The binder covered a surface of the Helicobacter ATP synthase epsilon chain made of β-strands and neighbouring loops, where aliphatic and aromatic side chains lay alongside several acidic ones.

Target sequence: MALLKISVVVPEGEVYTGEVKSVVLPGVEGEFGVLYGHSNMITLLQAGVIEIETENQKEHIAINWGYAEVTNERVDILADGAVFIKKESDDRDDAISRAKKLLEDASSDRLAVSSVLAKIESL

Starting minibinder, 63 residues: GVTEEEYQAALKILMSRLREAFYLRRKGKISKEEYKKIISGLKEIADKPPDDPDLVKELLKNN

Structure prediction before any mutation:
Amino acid sequence: MALLKISVVVPEGEVYTGEVKSVVLPGVEGEFGVLYGHSNMITLLQAGVIEIETENQKEHIAINWGYAEVTNERVDILADGAVFIKKESDDRDDAISRAKKLLEDASSDRLAVSSVLAKIESL
Amino acid sequence: GVTEEEYQAALKILMSRLREAFYLRRKGKISKEEYKKIISGLKEIADKPPDDPDLVKELLKNN
Repeated sequence: MALLKISVVVPEGEVYTGEVKSVVLPGVEGEFGVLYGHSNMITLLQAGVIEIETENQKEHIAINWGYAEVTNERVDILADGAVFIKKESDDRDDAISRAKKLLEDASSDRLAVSSVLAKIESL
Repeated sequence: GVTEEEYQAALKILMSRLREAFYLRRKGKISKEEYKKIISGLKEIADKPPDDPDLVKELLKNN
């Protein structure tokens, strides 16, 4: 199975890079999935959570907004802010707190943010 | 209306401008205030309807 390359970059540097099975992106028109071989496109991302499926687990990155460039074999993401929430880490509670603040600051639509915050709290 | 090709070209321009702003901020060539101004402008454009033909034409015309 061919793996999809992903890079998530913010002004401070690279938040995530890896080869993964799939990515679900919070597009402005709704969540959408990307696998190896996806057609080329550039899209806007809204406040939400990038879901990354590796061979062993799912990982999550909260973003406030950004752009994604998708090609057949990679996804390059530029976000104004991002928080990587590692499933098993000593910093998990702190990462969840920073992700919630990032998302709360990103949008005045409290109903949309409430749904994403509930997802983050259940991680 | 705006064609899919025109929309994609406009997004490529916006993403390129965002990438440049990241580089300038990271290298200290612009201040936090200058960065925030640039980013606010790019986000304002990104928040507009994607099928706005006048906006897309303006972006393509400047490149």

The binder's first helix ran from target Ile42 and Leu44, across Tyr67 and Leu78, to Pro11. Its second helix met target Pro11, Asp80, Trp65 and Leu44. All structures and changes in binding were computed, not measured. Each step mutated the template, meaning the best design so far, and mutations always refer to the binder.

## Step 1: positions 8 and 35

Gln8→Ile with Tyr35→His ranked far lower, and the variant could not be placed reliably on the target. Binder Gln8 had hydrogen-bonded to the backbone of target Ile42, and binder Tyr35 to target Asp80. An isoleucine side chain cannot make the first bond, and histidine may have been too short for the second.

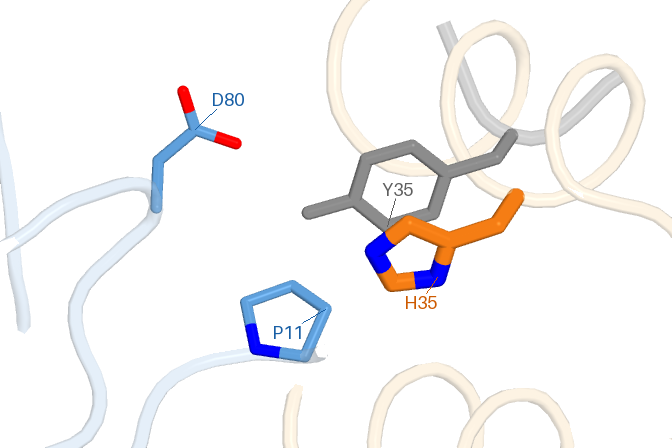
Tyr35→His near target Pro11 and Asp80, with the old side chain gray, the new one orange and target residues blue. Only one of the repeated predictions is pictured each time, with dashes for its possible hydrogen bonds; the text goes by what most predictions agree on, which may be fewer bonds.

## Step 2: positions 22 and 35

The predicted effect of Phe22→Met and Tyr35→Lys was negative. Methionine kept the ring's contacts with target Val9, Val10, Pro11 and Leu78 but lost Ala79. Lysine exchanged the hydrogen bond to target Asp80 for a salt bridge with Glu12, which apparently did not offset the losses.

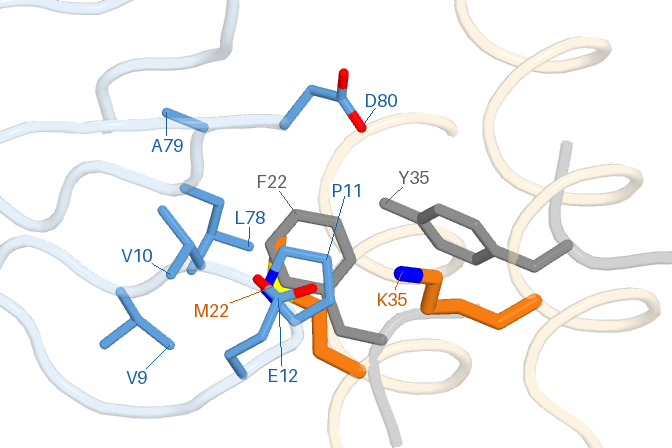
Phe22→Met and Tyr35→Lys among target Pro11, Glu12, Leu78, Ala79 and Asp80.

## Step 3: positions 14 and 46

Leu14→Glu and Ala46→Ile were predicted to be tolerated, without advantage. Glutamate stayed against target Tyr67 and added a hydrogen bond to it, while the larger isoleucine reached beyond target Leu44 to Trp65 and Tyr67. Despite these added contacts, the template was unchanged.

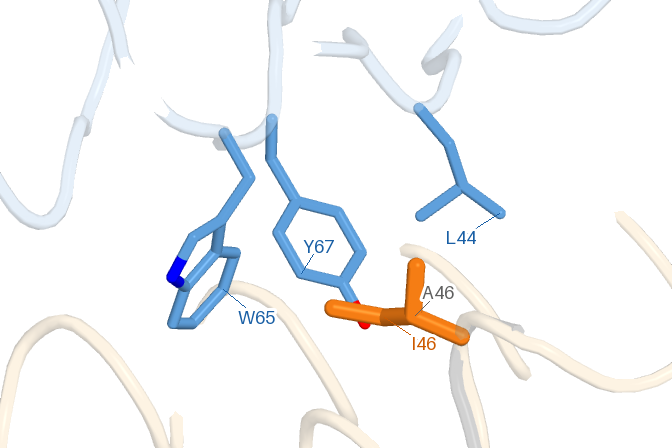
Ala46→Ile beside target Leu44, Trp65 and Tyr67.

## Step 4: positions 11 and 18

Leu11→Lys with Leu18→Phe ranked about level with the template and was not adopted. Lysine gave up target Ile42, kept Leu44 and formed a salt bridge with Glu29. Phenylalanine spread from target Tyr67 and Leu78 onto Trp65, Gly66, Ala79 and Asp80. Gains and losses may have cancelled.

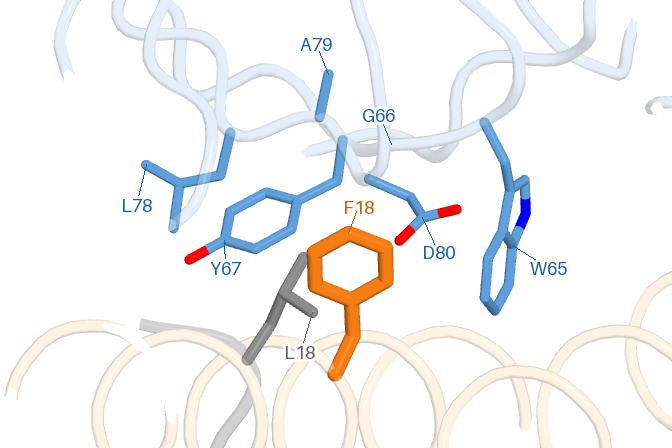
Leu18→Phe with target Trp65 to Tyr67 and Leu78 to Asp80.

## Step 5: positions 8 and 22

With Gln8→Lys and Phe22→Leu, the design was inferior by the score, and its binding mode was uncertain. The mutations removed both the amide bonded to the backbone of target Ile42 and the ring lying against target Pro11 and Leu78. Either loss could have been responsible.

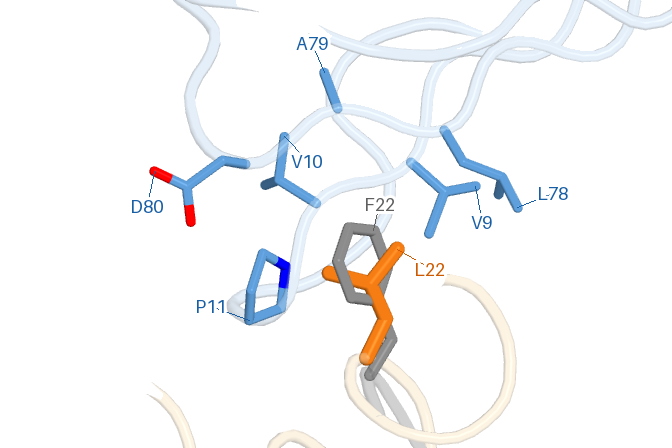
Phe22→Leu near target Val9 to Pro11 and Leu78 to Asp80.

## Step 6: positions 1 and 50

Gly1→Met and Pro50→Lys had an essentially neutral predicted effect and were not kept. Both lay in binder loops. Position 1 had no lasting contact with the target, and position 50 only grazed target Glu29 as either residue, so the new positive charge gained no salt bridge.

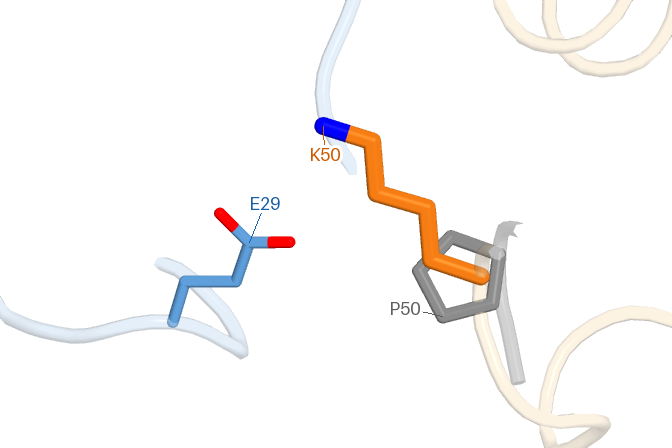
Pro50→Lys near target Glu29.

## Step 7: positions 19 and 26

Arg19→Trp together with Arg26→Tyr was predicted to be severely damaging, and no dependable complex emerged. On the first helix, Arg19 had rested on target Leu78 and Arg26 had brushed target Pro11. Rigid aromatic rings may have fitted poorly where flexible, charged chains had been.

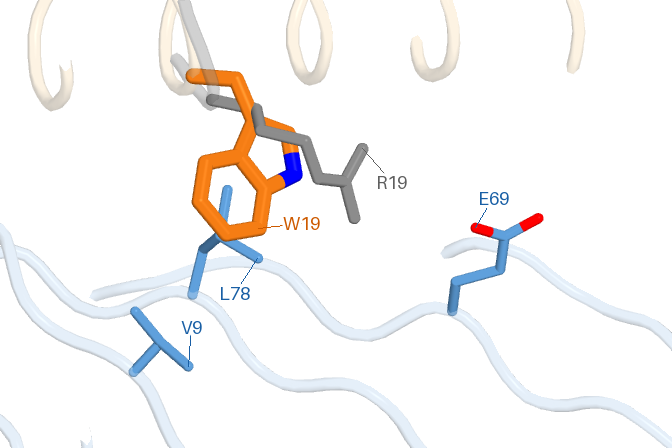
Arg19→Trp with target Val9, Glu69 and Leu78.

## Step 8: positions 18 and 22

Leu18→Gln with Phe22→Ile ranked higher and became the template. Glutamine kept target Tyr67 and touched Trp65 in place of Leu78. Isoleucine retained only target Pro11 from the broad footprint of the phenylalanine. These reduced contacts did not explain the gain, and neither mutation could be credited alone.

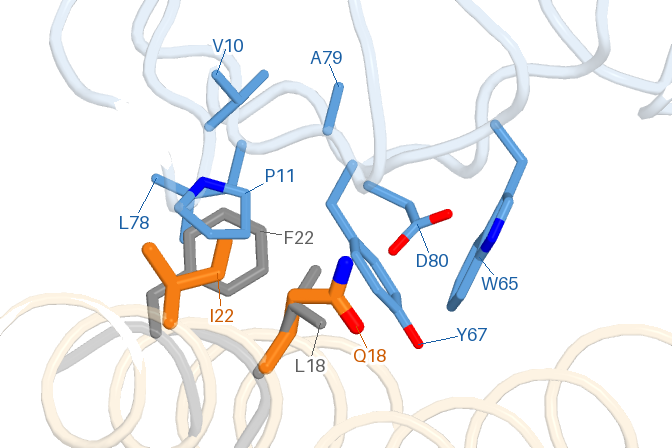
Leu18→Gln and Phe22→Ile among target Pro11, Trp65, Tyr67 and Leu78.

## Step 9: positions 15 and 46

After Met15→Trp and Ala46→Tyr, the modelled interaction got weaker. Tryptophan kept target Tyr67, Glu69 and Leu78 and added Ile42, Ala68 and Asp76. Tyrosine extended from target Leu44 to Val28 and Trp65 and hydrogen-bonded to the Leu45 backbone. Accommodating two bulky rings may have cost more than the wider coverage returned.

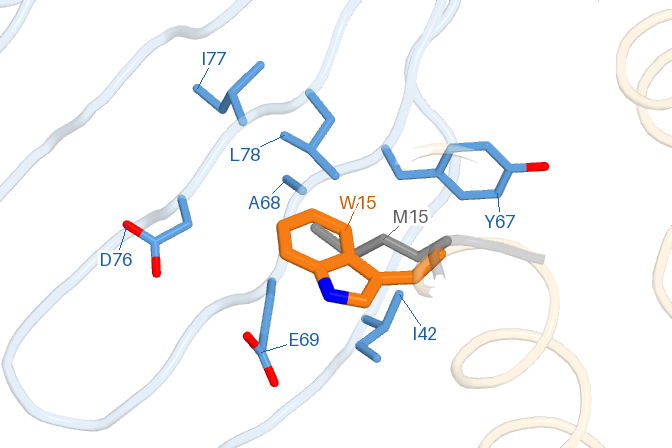
Met15→Trp with target Ile42, Tyr67, Glu69, Asp76 and Leu78.

## Step 10: positions 12 and 43

Lys12→Trp and Lys43→Ile had a strongly negative predicted effect. The new residues met the same partners as the lysines, target Ile42 and Trp65 respectively, so the contacts offered no explanation. Removing two positive charges near an acidic surface was one possible cause.

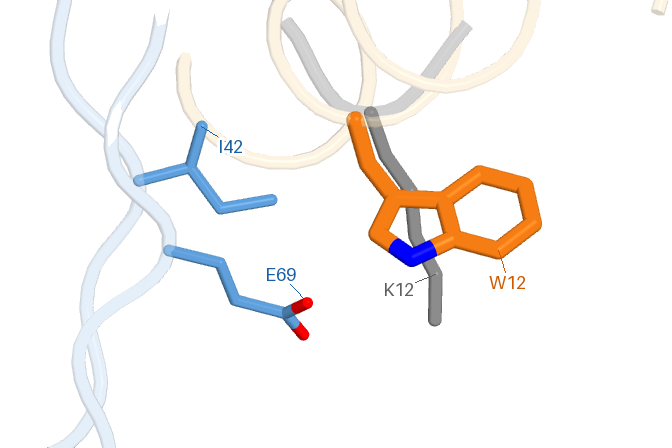
Lys12→Trp beside target Ile42 and Glu69.

## Step 11: positions 15 and 25

Met15→Lys with Arg25→Leu was superior by the score, and both were carried forward. Like methionine, lysine lay along target Tyr67, Glu69 and Leu78, but it also reached Ile42 and formed a salt bridge with Glu69. A hydrocarbon stem with a charged tip plausibly suited this mixed patch. Binder position 25 lost its faint contact with target Pro11, and binder Tyr35 its hydrogen bond to target Asp80.

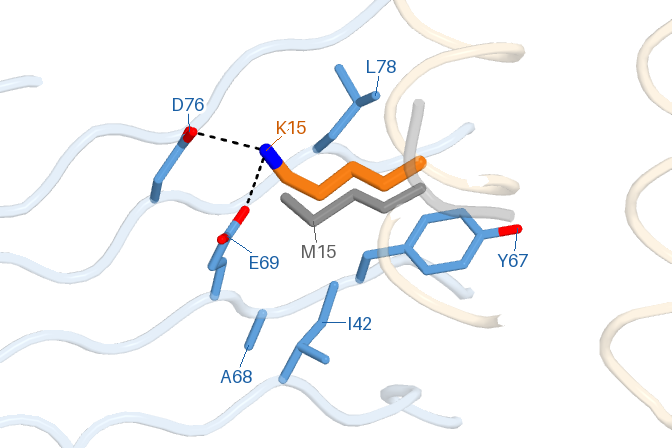
Met15→Lys among target Ile42, Tyr67, Glu69 and Leu78.

## Step 12: positions 39 and 49

Ile39→Val and Pro49→Ala were predicted to be advantageous and entered the template. Valine sat against target Trp65 as isoleucine had, and binder position 49 stayed off the interface. The contacts gave no reason for the gain, although replacing proline might have steadied the end of the second helix.

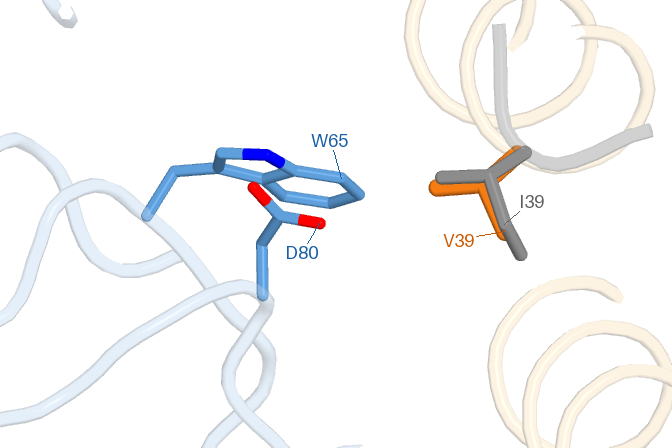
Ile39→Val near target Trp65 and Asp80.

## Step 13: positions 18 and 22

Gln18→Trp with Ile22→Lys ranked much lower. Tryptophan added target Gly66, Tyr67, Ala79 and Asp80 to Trp65 and Leu78, while lysine left target Leu78 and lay on Val9, Val10 and Pro11. Phenylalanine had been tolerated with the same footprint as this tryptophan, so charge against a nonpolar patch was a plausible cause, though the larger ring could not be excluded.

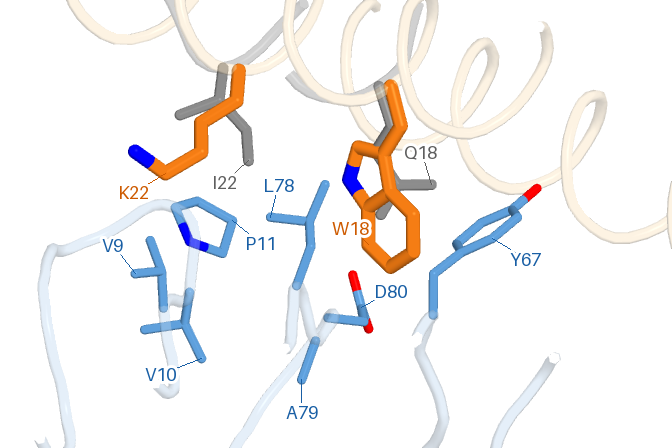
Gln18→Trp and Ile22→Lys with target Val9 to Pro11, Tyr67 and Leu78.

## Step 14: positions 26 and 47

Arg26→Asn and Asp47→Glu left the ranking about the same, and the template stood. Arginine had hydrogen-bonded to the backbone of target Val10 and Pro11, whereas the shorter asparagine reached only Pro11. Either acid at binder position 47 merely skimmed target Leu44.

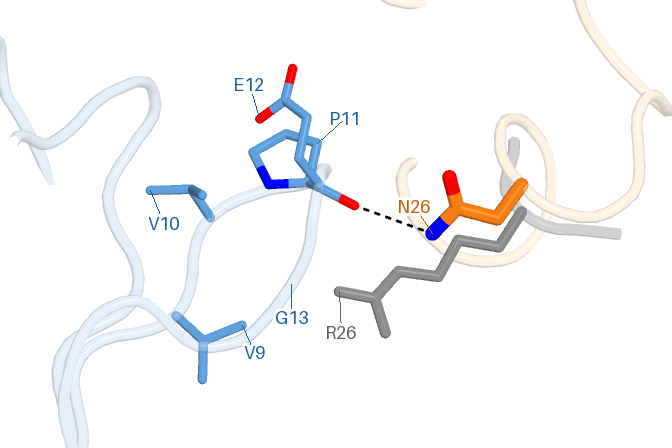
Arg26→Asn beside target Val9 to Gly13.

## Step 15: positions 11 and 39

Leu11→Glu and Val39→Leu made the modelled interaction far weaker, leaving no trustworthy placement. Binder Leu11 had covered target Ile42, Thr43 and Leu44, where burying a carboxylate would probably be costly. Leucine might also have fitted target Trp65 less well than the β-branched valine.

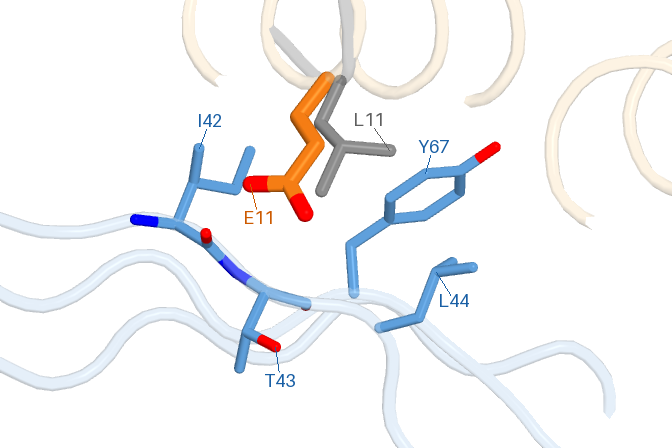
Leu11→Glu, overlaid on the template's pose, with target Ile42, Thr43, Leu44 and Tyr67.

## Step 16: positions 7 and 42

The variant carrying Tyr7→Ile and Leu42→Lys was far inferior by the score and had no well-defined position on the target. Binder Tyr7 and Leu42 had made only glancing contact with target Leu44 and Tyr67, respectively. The damage may therefore have involved the binder's own helix packing.

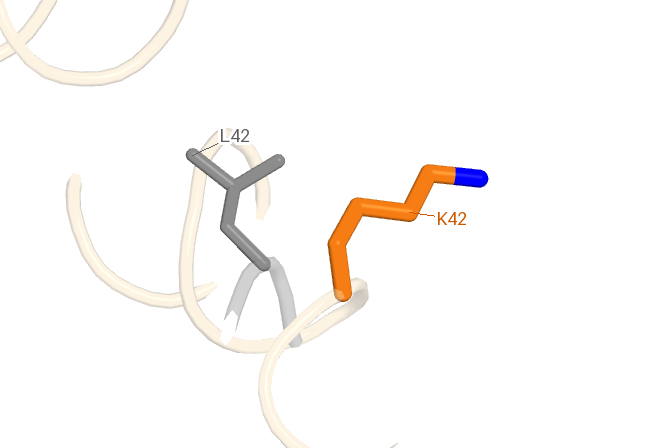
Binder Leu42→Lys, overlaid on the template's pose, with no target residue close enough to draw.

## Step 17: positions 7 and 43

For Tyr7→Arg with Lys43→Arg, the predicted effect was negative. Binder position 7 lost its marginal contact with target Leu44, while position 43 kept both its charge and its contact with target Trp65. Such small differences did not clearly account for the result.

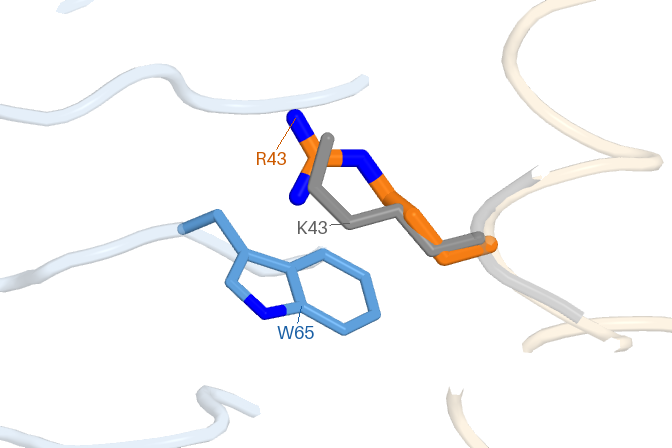
Lys43→Arg beside target Trp65.

## Step 18: positions 42 and 43

Leu42→Lys and Lys43→Thr were predicted to be highly damaging, and the complex could not be modelled with confidence. Threonine lacked the long chain that had lain on target Trp65. Both variants containing Leu42→Lys fared very poorly, suggesting that this binder position favored a nonpolar residue, although the mutation was never tested alone.

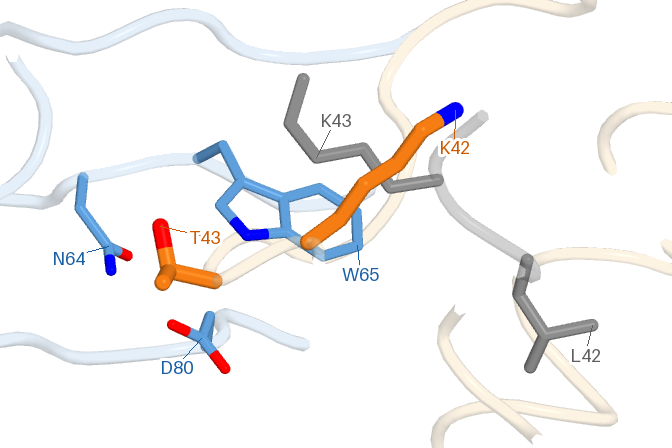
Leu42→Lys and Lys43→Thr, overlaid on the template's pose, with target Asn64, Trp65 and Asp80.

## Step 19: positions 15 and 49

Lys15→Met with Ala49→Val ranked lower. Methionine touched the same target residues but lost the salt bridge to Glu69, which binder Arg19 took up, and binder Lys12 left target Ile42. This agreed with a preference for lysine at position 15, though valine, a poorer helix former than alanine, could have contributed from outside the interface.

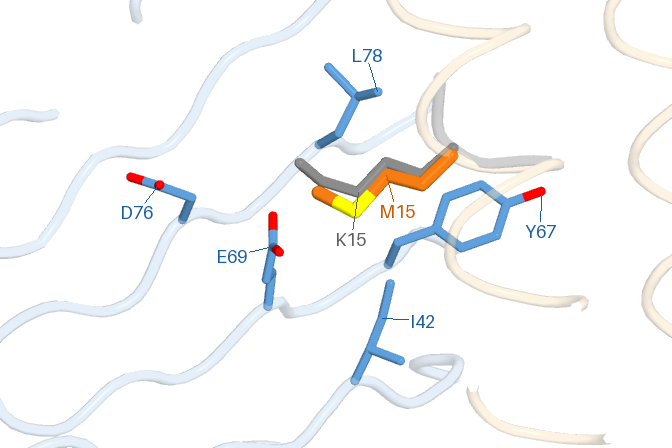
Lys15→Met among target Ile42, Tyr67, Glu69, Asp76 and Leu78.

## The final design and the target's preferences

The best design was the template from step 12, which carried Met15→Lys, Leu18→Gln, Phe22→Ile, Arg25→Leu, Ile39→Val and Pro49→Ala. It ranked far higher than the starting design, and its interface was predicted with confidence.

Final sequence: GVTEEEYQAALKILKSRQREAIYLLRKGKISKEEYKKIVSGLKEIADKAPDDPDLVKELLKNN

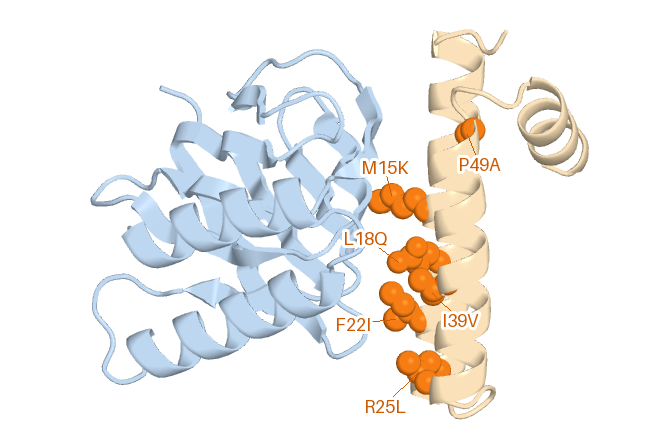
The final complex, with the target pale blue, the binder pale orange and side chains that differ from the start as orange spheres.

Because mutations came in pairs, preferences at single positions remained inferences. On the binder's first helix, the predictions favored an amide at position 8 to bond with the backbone of target Ile42, leucine at 11 over target Ile42 to Leu44, and lysine at 15 to cross target Tyr67 and Leu78 and pair with Glu69. Farther along, they favored the moderately sized Gln18 and Ile22 against target Trp65, Leu78 and Pro11, and accepted either hydrogen-bond donor tried at binder position 26. On the second helix, Tyr35 covered target Pro11, Val39 and Lys43 met target Trp65, and alanine or isoleucine at 46 suited target Leu44.

The predictions disfavored variants that replaced binder Gln8 or Tyr35, removed both Lys12 and Lys43, or introduced an acid at 11 or lysine at 22 or 42. Every variant with a new tryptophan on the first helix also ranked lower, even when it touched more of the target. Overall, they favored modest nonpolar packing with well-placed positive charge over added bulk.